Side-chain choices in a minibinder for a bacterial thiaminase-2/PQQC domain-containing protein

Target sequence, which may be one domain of the full protein: MTPAIPSATLIANPLATMIRAGDLTPEALCPLPQHLDELVSANFASATLMLQRHRGSPLASFYKGNVAVEQEAHQLLTPLLQAFKLTRDGSASFDALALAYPGLIARIAVSGTPWDYPVAFLHLCRPSTLNYLQLHEALSATGAFSELELEHFAFFGHIEDEEIATVQQLVTDAPADALGRAYALAQQLATLEQVFWERMVVLCTAKGATSDRPS

Starting minibinder, 69 residues: GTEEQIERALERALPYFPESVHDFVKKIFREEGRQYPGYKFDLTVDRLGENSSRATLEARPPRPGDPDD

Backbone model:
């Protein structure tokens, strides 16, 4: 019997914390939807490849669900992008450190085992839910965004215990060495998700300083 | 014991999170602490700005070399 996969580090989300403290104006937050849209677009492509590669495995149901989640996540970002007048035209420049997270997911999609991403889900789902809950609360409290504009954060802001238990059962029979490799990758992904939020603080702070500069 | 250690960690950590997420943080800590005896709970606080701090609450399985309780 494979032990349950523990959750990654929980954080008081640094971007949400600064928004709640009044340290960032809503106008300074443009880098957030810009990078979230790229992240979700990349993760949808990765999810599609992982399903293609692993649909013959006992974990096929997880990969089908993952494609559906990323597709909905992408659709739910559209109102937020519109609030910032952002388009999906391929001309944007992105912070390399912020995109390391979806970059590692893409590497897993190309060369990973069927257990890699389900183990990552078990390790990250609760910490990631906590991040999105904090962002949803902080952004709502500004009064600058409608419910529709924040629906992406609400969508990721909860997770059912039954979903976690289902995925845990799917990885129960993983060979021990495969599970160990998957867990090491999950830990790397958790670190890179934290880096994503830290880069959002850096980028949004820089945007706010530029917006406040007198001419 | 272990239950008391989890509750003390929560008392120190929860002020760094908004109240709206306190129940979710408590749930994770209590469930993970019961499921993984010896699970470590470490709090690190970094200043982000004049009015804000980041709290990083590490919850992880024990590693070789970790102190016993």
């Amino acid at each position: 019997m494979t032990p349950a996969i523990p959750s990654a580090t929980l954080i008081a989300n640094p971007l949400a914390t600064m928004i709640r403290a009044g340290d960032l104006t809503p106008e300074a937050l443009c880098p957030l939807p810009q990078h979230l849209d790229e992240l979700v677009s990349a993760n949808f492509a990765s999810a599609t490849l992982m399903l293609q590669r692993h649909r013959g495995s006992p974990l096929a149901s997880f990969y089908k669900g993952n494609v559906a989640v990323e597709q909905e996540a992408h659709q739910l970002l559209t109102p937020l992008l519109q609030a910032f007048k952002l388009t999906r035209d391929g001309s944007a420049s992105f912070d390399a450190l912020a995109l390391a997270y979806p970059g590692l997911i893409a590497r897993i999609a190309v060369s990973g085992t069927p257990w890699d991403y389900p183990v990552a889900f078990l390790h990250l789902c609760r910490p990631s839910t906590l991040n999105y809950l904090q962002l949803h609360e902080a952004l709502s409290a500004t009064g600058a965004f409608s419910e529709l504009e924040l629906e992406h954060f609400a969508f990721f802001g909860h997770i059912e215990d039954e979903e976690i238990a289902t995925v845990q059962q799917l990885v129960t029979d993983a060979p021990a060495d495969a599970l160990g490799r998957a867990y090491a990758l999950a830990q790397q992904l958790a670190t890179l998700e934290q880096v994503f939020w830290e880069r959002m603080v850096v980028l949004c702070t820089a945007k706010g300083a530029t917006s406040d500069r007198p001419s | 014991g272990t239950e008391e250690q989890i509750e003390r960690a929560l008392e120190r950590a929860l002020p760094y999170f908004p109240e709206s997420v306190h129940d979710f943080v408590k749930k994770i800590f209590r469930e993970e602490g019961r499921q993984y005896p010896g699970y470590k709970f470490d709090l690190t606080v970094d200043r982000l700005g004049e009015n804000s701090s980041r709290a990083t609450l590490e919850a992880r399985p024990p590693r070789p070399g970790d102190p016993d309780d």

The site on this thiaminase-2/PQQC domain-containing protein has two main parts. The first is an extended stretch near the target's N-terminus, running through L10, I11 and A12 into a helix that carries P14, T17 and M18. The binder's second strand pairs with this stretch through backbone hydrogen bonds. The second is a helical surface formed by target R126, T129, L130, L133 and Q134, covered by V21, F24 and their neighbours on the binder's second helix. In the starting design, salt bridges also link the binder to target R126, D161 and E198.

All structures and binding effects described here are computational estimates, and only experiments could confirm them. Each trial makes one mutation in the incumbent, the best design so far, and is judged against it.

Trial 1. R54->M, in the binder's second strand, is predicted to be harmful. The arginine rests against target P14 and forms a salt bridge with target E198, whereas methionine only grazes target L10. Elsewhere, binder E32 loses its hydrogen bonding to target S7, and binder P18 loses contact with target Q134. Methionine is flexible but shorter and uncharged, and it apparently cannot replace the contacts that arginine makes. R54 stays.

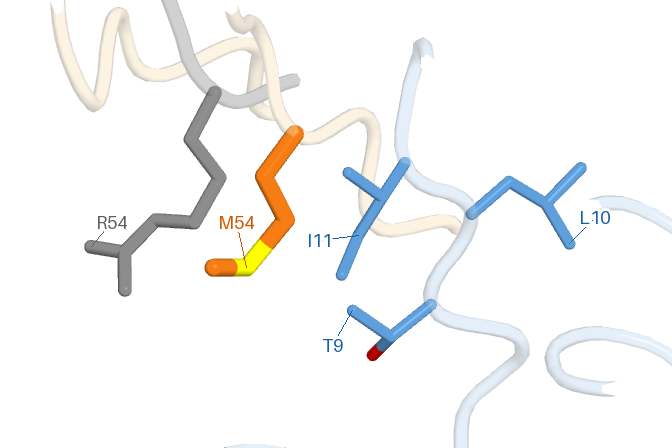
R54->M near target T9, L10 and I11, with the old binder laid onto the new pose, the old side chain in gray, the new one in orange and target residues in blue. Here and below, any dashes link polar atoms that lie close in one sampled model; some don't hold up in repeat predictions, and the text doesn't count them.

Trial 2. L57->V, further along the same strand, is predicted to be harmless but brings no gain. Both residues hydrogen-bond to target L10, backbone to backbone. Valine is well suited to strands, and a main-chain interaction probably cares little about this change in side-chain size. The incumbent keeps L57.

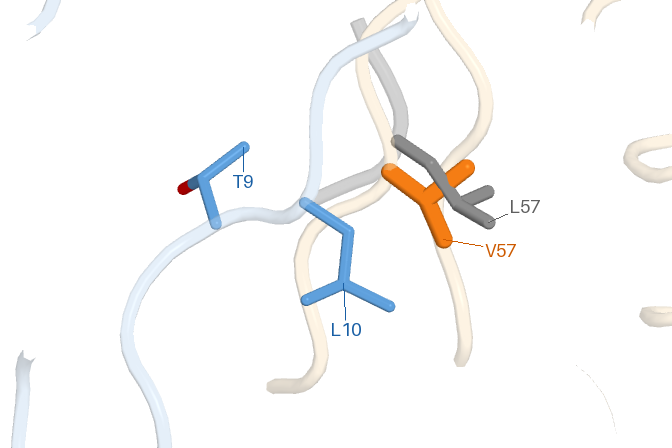
L57->V beside target T9 and L10.

Trial 3. For A55->T, also in the second strand, the predicted effect is neutral. Threonine preserves the backbone pairing with target A12, and binder R54 gains some packing against target E198. The added hydroxyl and methyl groups find no partner of their own, which may be why little changes. The starting design remains the incumbent.

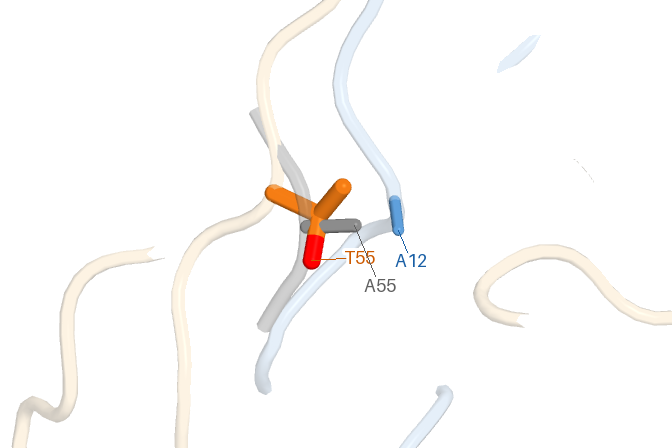
A55->T beside target A12.

Trial 4. N51->Y, in the loop leading into the second strand, is predicted to be helpful. Asparagine offers only a hydrogen bond to target D23. Tyrosine also bonds to D23, while lying against target P14, T17 and M18 and adding a backbone hydrogen bond to T17. The likely advantage is that one residue now serves both a largely nonpolar patch and the acidic group beside it. The binder also shifts: its F17, S20 and E32 gain contacts with target L10, E137 and A8, respectively, and its P18 leaves target Q134. Target R126 loses its salt bridge with binder E31, but is also relieved of the nearby positive charge of binder K27. This rearrangement may contribute to the result. The Y51 design becomes the incumbent.

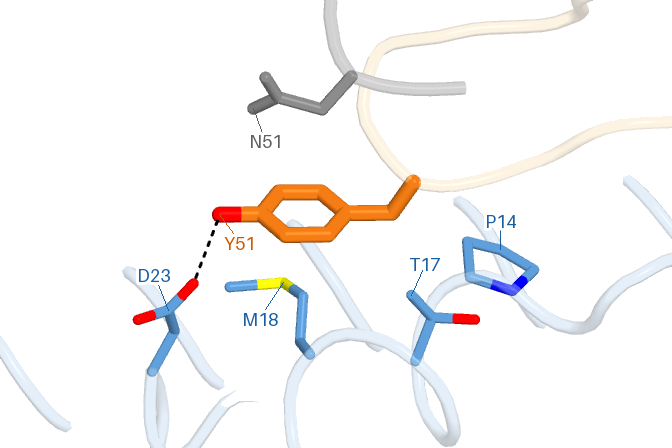
N51->Y with target P14, T17, M18 and D23, the old binder laid onto the new pose.

Trial 5. Y36->R, in the loop after the second helix, makes no appreciable predicted difference. The tyrosine sits against target P6, while arginine makes only glancing contact with target S7. Binder E32 moves from target A8 to S7, and binder L57 gains backbone hydrogen bonding to S7. These gains and losses may roughly cancel, and the ring does not appear essential. Y36 is retained.

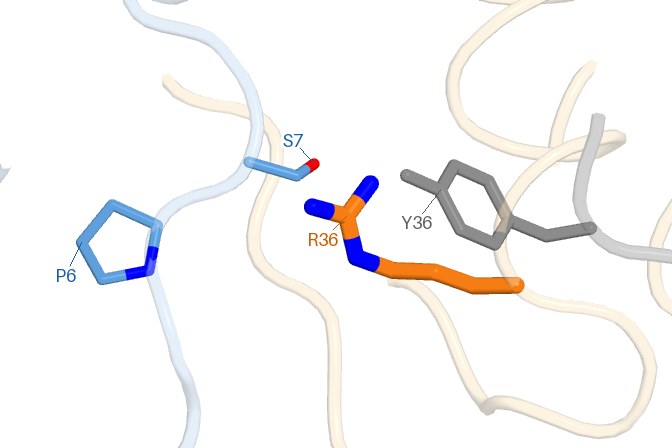
Y36->R near target P6 and S7.

Trial 6. The predicted effect of F17->Y, in the loop before the second helix, is negative. Phenylalanine nestles among target L10, I11, A12 and L130, where the two parts of the site meet. Tyrosine keeps all these neighbours and adds a hydrogen bond to the backbone of L10, so the contacts alone do not explain the loss. One possibility is that burying a hydroxyl in this nonpolar setting costs more than the bond repays. F17 stays.

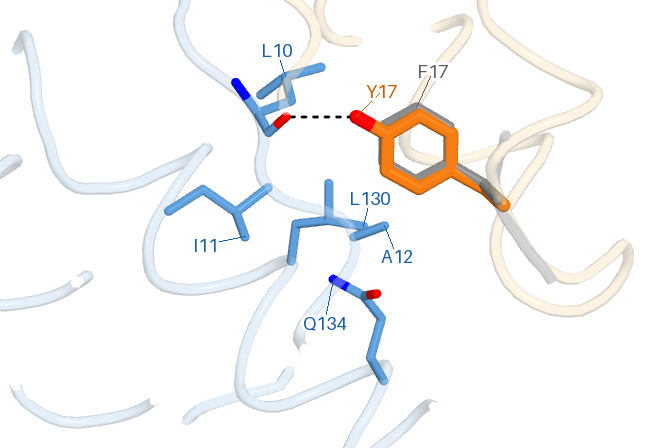
F17->Y among target L10, I11, A12, L130 and Q134.

Trial 7. Y51->I is predicted to be harmful. This loop position gives up its packing against target P14, T17 and M18 and its hydrogen bonds to T17 and D23, and the isoleucine meets target V201 instead. The pose shifts, restoring some earlier contacts, including the salt bridge from binder E31 to target R126, but breaking the backbone pairing of binder S53 with target A12. Hydrophobicity alone seems insufficient here, since isoleucine has neither tyrosine's flat face nor its polar tip. The incumbent keeps Y51.

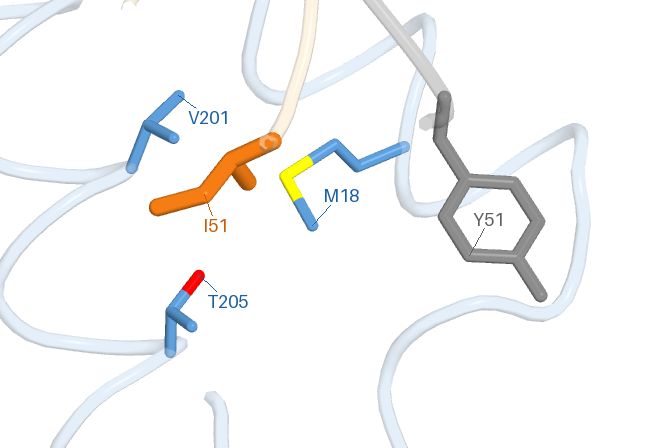
Y51->I with target M18, V201 and T205, the old binder laid onto the new pose.

Trial 8. F17->V has a negative predicted effect. Where the ring spans target L10, I11, A12 and L130, valine reaches only I11. The binder settles differently, with its S53 gaining contacts to target I11 and its I28 to target L130, while its I28 and F29 both lose target L10. Valine is probably too short to bridge the target's strand and helix. Together with trial 6, this suggests that position 17 needs both bulk and a nonpolar tip, and F17 is kept.

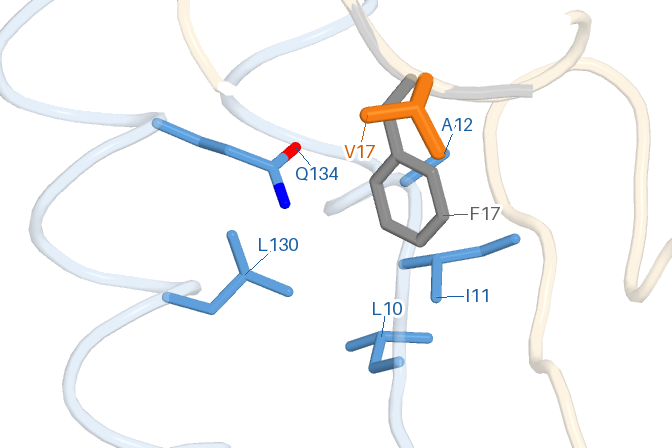
F17->V among target L10, I11, A12, L130 and Q134.

Trial 9. At the start of the second strand, S52->A is predicted to be harmless, though no improvement. Serine touches target P14 and hydrogen-bonds to the backbone of target A12, and alanine keeps only the P14 contact. The bond seems to be worth little on balance, as is common when water can satisfy the same groups in the unbound proteins. The incumbent is unchanged.

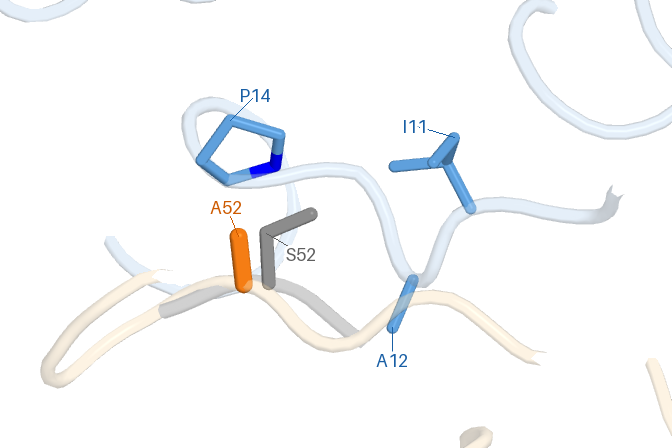
S52->A beside target I11, A12 and P14.

Trial 10. For Y51->F, the predicted effect is negative. Phenylalanine still lies against target P14 and M18, but it loses the hydrogen bond to target D23 and its contacts with target T17. Binder Y36 also parts from target P6. Since the two residues differ only by a hydroxyl, that group appears to matter, perhaps by holding the ring in place. Asparagine offers the polar bond without the ring, phenylalanine the ring without the bond, and isoleucine neither. Tyrosine supplies both and stays.

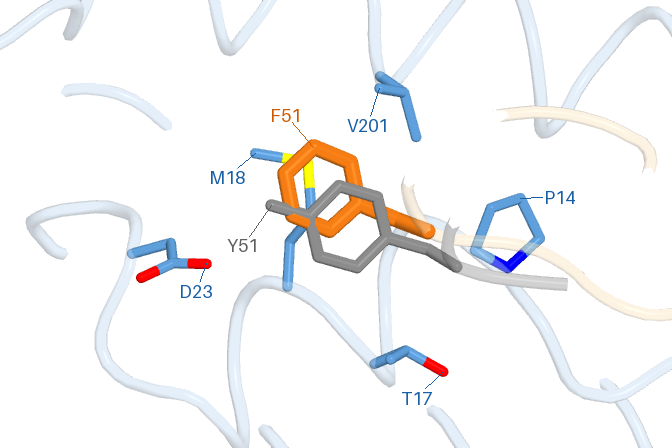
Y51->F with target P14, T17, M18, D23 and V201.

Trial 11. I28->V, on the second helix, is predicted to be helpful. Both side chains sit against target L10 and R126, so the contacts offer no clear explanation. Valine keeps the branched, nonpolar character with one carbon fewer, and it may fit more easily between the leucine and the arginine. V28 joins Y51 in the new incumbent.

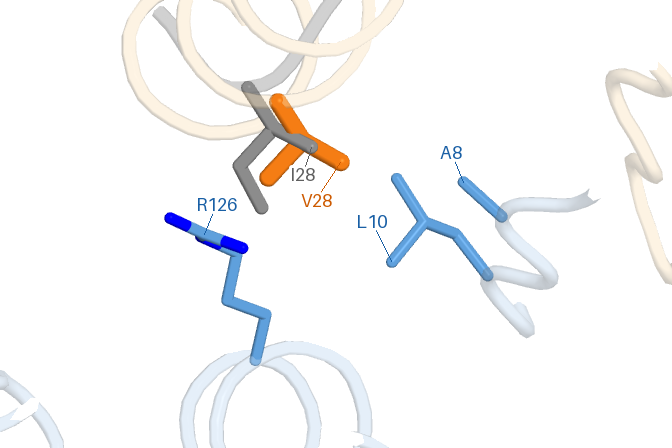
I28->V near target A8, L10 and R126.

Trial 12. R54->I has a negative predicted effect. In the current pose, this strand arginine lies across target T9 and I11, with no salt bridge to target E198. Isoleucine touches only I11, and binder S52 loses its hydrogen bond to the backbone of target A12. A lost salt bridge therefore cannot account for both this result and trial 1. A reading that fits both is that arginine's length and polar end suit this position better than a shorter, nonpolar side chain. R54 is retained.

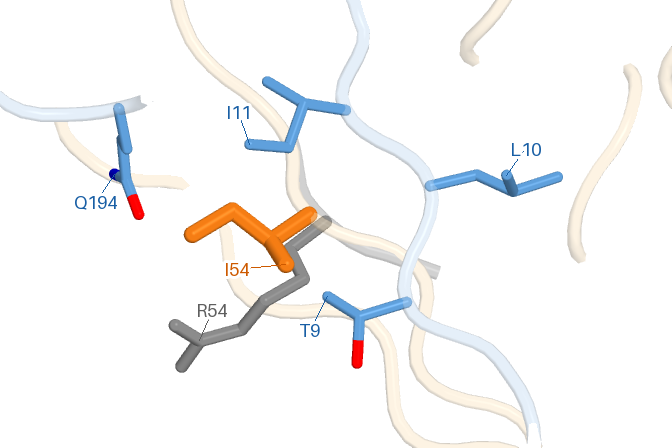
R54->I with target T9, L10, I11 and Q194.

Trial 13. E58->D, toward the end of the second strand, is predicted to be neutral. Either residue only brushes target P6 and S7. The mutation keeps the charge and shortens a side chain that is little engaged, which plausibly explains the indifference. The incumbent keeps E58.

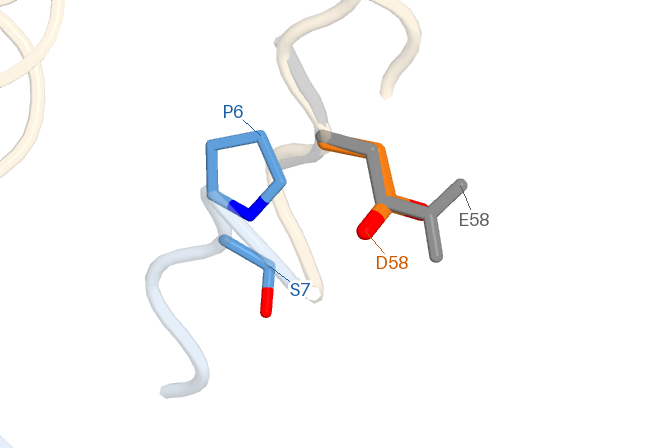
E58->D near target P6 and S7.

Trial 14. A55->L is predicted to be harmful. This strand position now pairs with the backbone of target L10, and leucine maintains that pairing without adding packing of its own. Binder F17 gains contact with target Q134, while binder S52 loses its bond to the backbone of target A12. That bond is dispensable in trial 9, so its loss is a doubtful explanation. Leucine's bulk may instead disturb how the strand sits; the smaller threonine is tolerated in trial 3, although in the earlier pose. A55 stays.

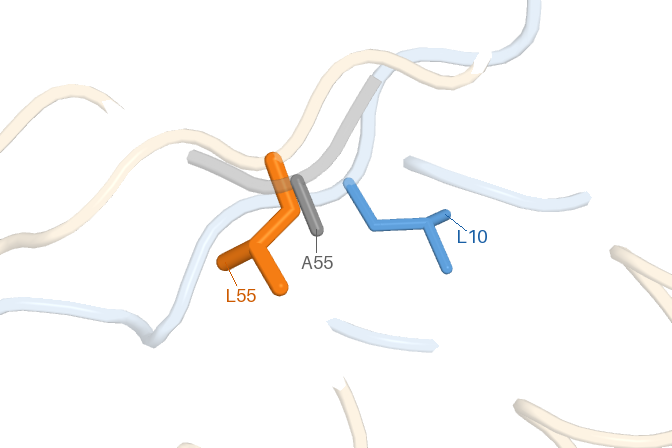
A55->L beside target L10.

Trial 15. The predicted effect of E32->L, on the second helix, is positive. Glutamate contacts target A8, and in this incumbent it no longer has its original salt bridge with target R126 or its hydrogen bonds to target S7. Leucine rests against S7, and binder F29 gains contact with A8. The probable benefit is that a charge with no partner on the target gives way to a nonpolar side chain, which is easier to bury against the target's strand. L32 is carried forward.

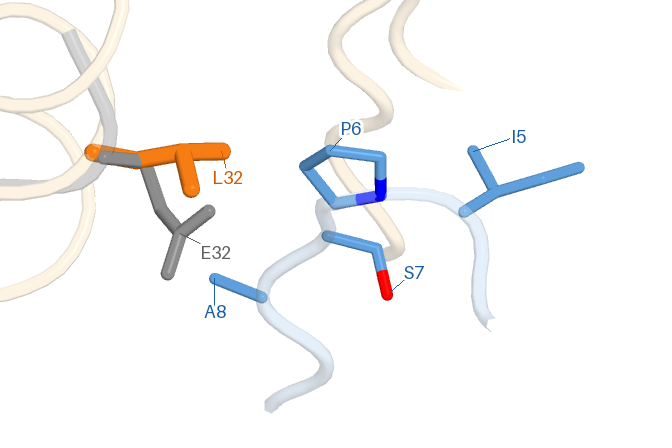
E32->L with target I5, P6, S7 and A8.

The best design overall combines N51->Y, I28->V and E32->L. It is predicted to be far better than the starting design, and its interface is modelled with confidence.

Final sequence: GTEEQIERALERALPYFPESVHDFVKKVFRELGRQYPGYKFDLTVDRLGEYSSRATLEARPPRPGDPDD

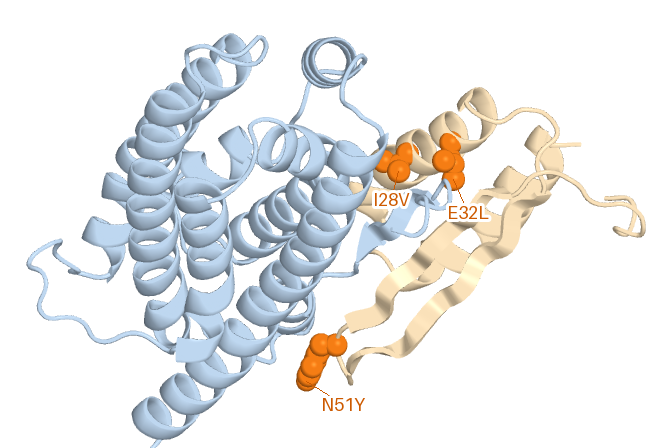
The whole final complex, with the target in pale blue, the binder in pale orange and the side chains changed from the start, V28, L32 and Y51, as orange spheres.

The predictions favor a binder that pairs a strand with the target's N-terminal stretch and covers the adjoining helical surface with nonpolar side chains. In the final model, binder S53, A55, L57 and A59 make backbone hydrogen bonds with target A12, L10, A8 and P6, respectively. Modest substitutions at binder positions 52, 55, 57 and 58 are tolerated in the designs where they are tried, while position 54 favors arginine over methionine or isoleucine.

Two aromatic loop residues appear to anchor the predicted interface. Binder position 17 favors phenylalanine, which links target L10, I11 and A12 to L130. Position 51 favors tyrosine, which both covers target P14, T17 and M18 and hydrogen-bonds to D23. On the binder's second helix, the predictions prefer a compact valine at 28 and leucine over glutamate at 32. Binder V21 and F24 cover target L130 and L133, and binder K27 forms a salt bridge with target D161, though no trial tests these positions. The changes to avoid, on these predictions, are shrinking or hydroxylating the ring at 17, removing the ring or its hydroxyl at 51, and placing sizeable aliphatic side chains at 54 or 55.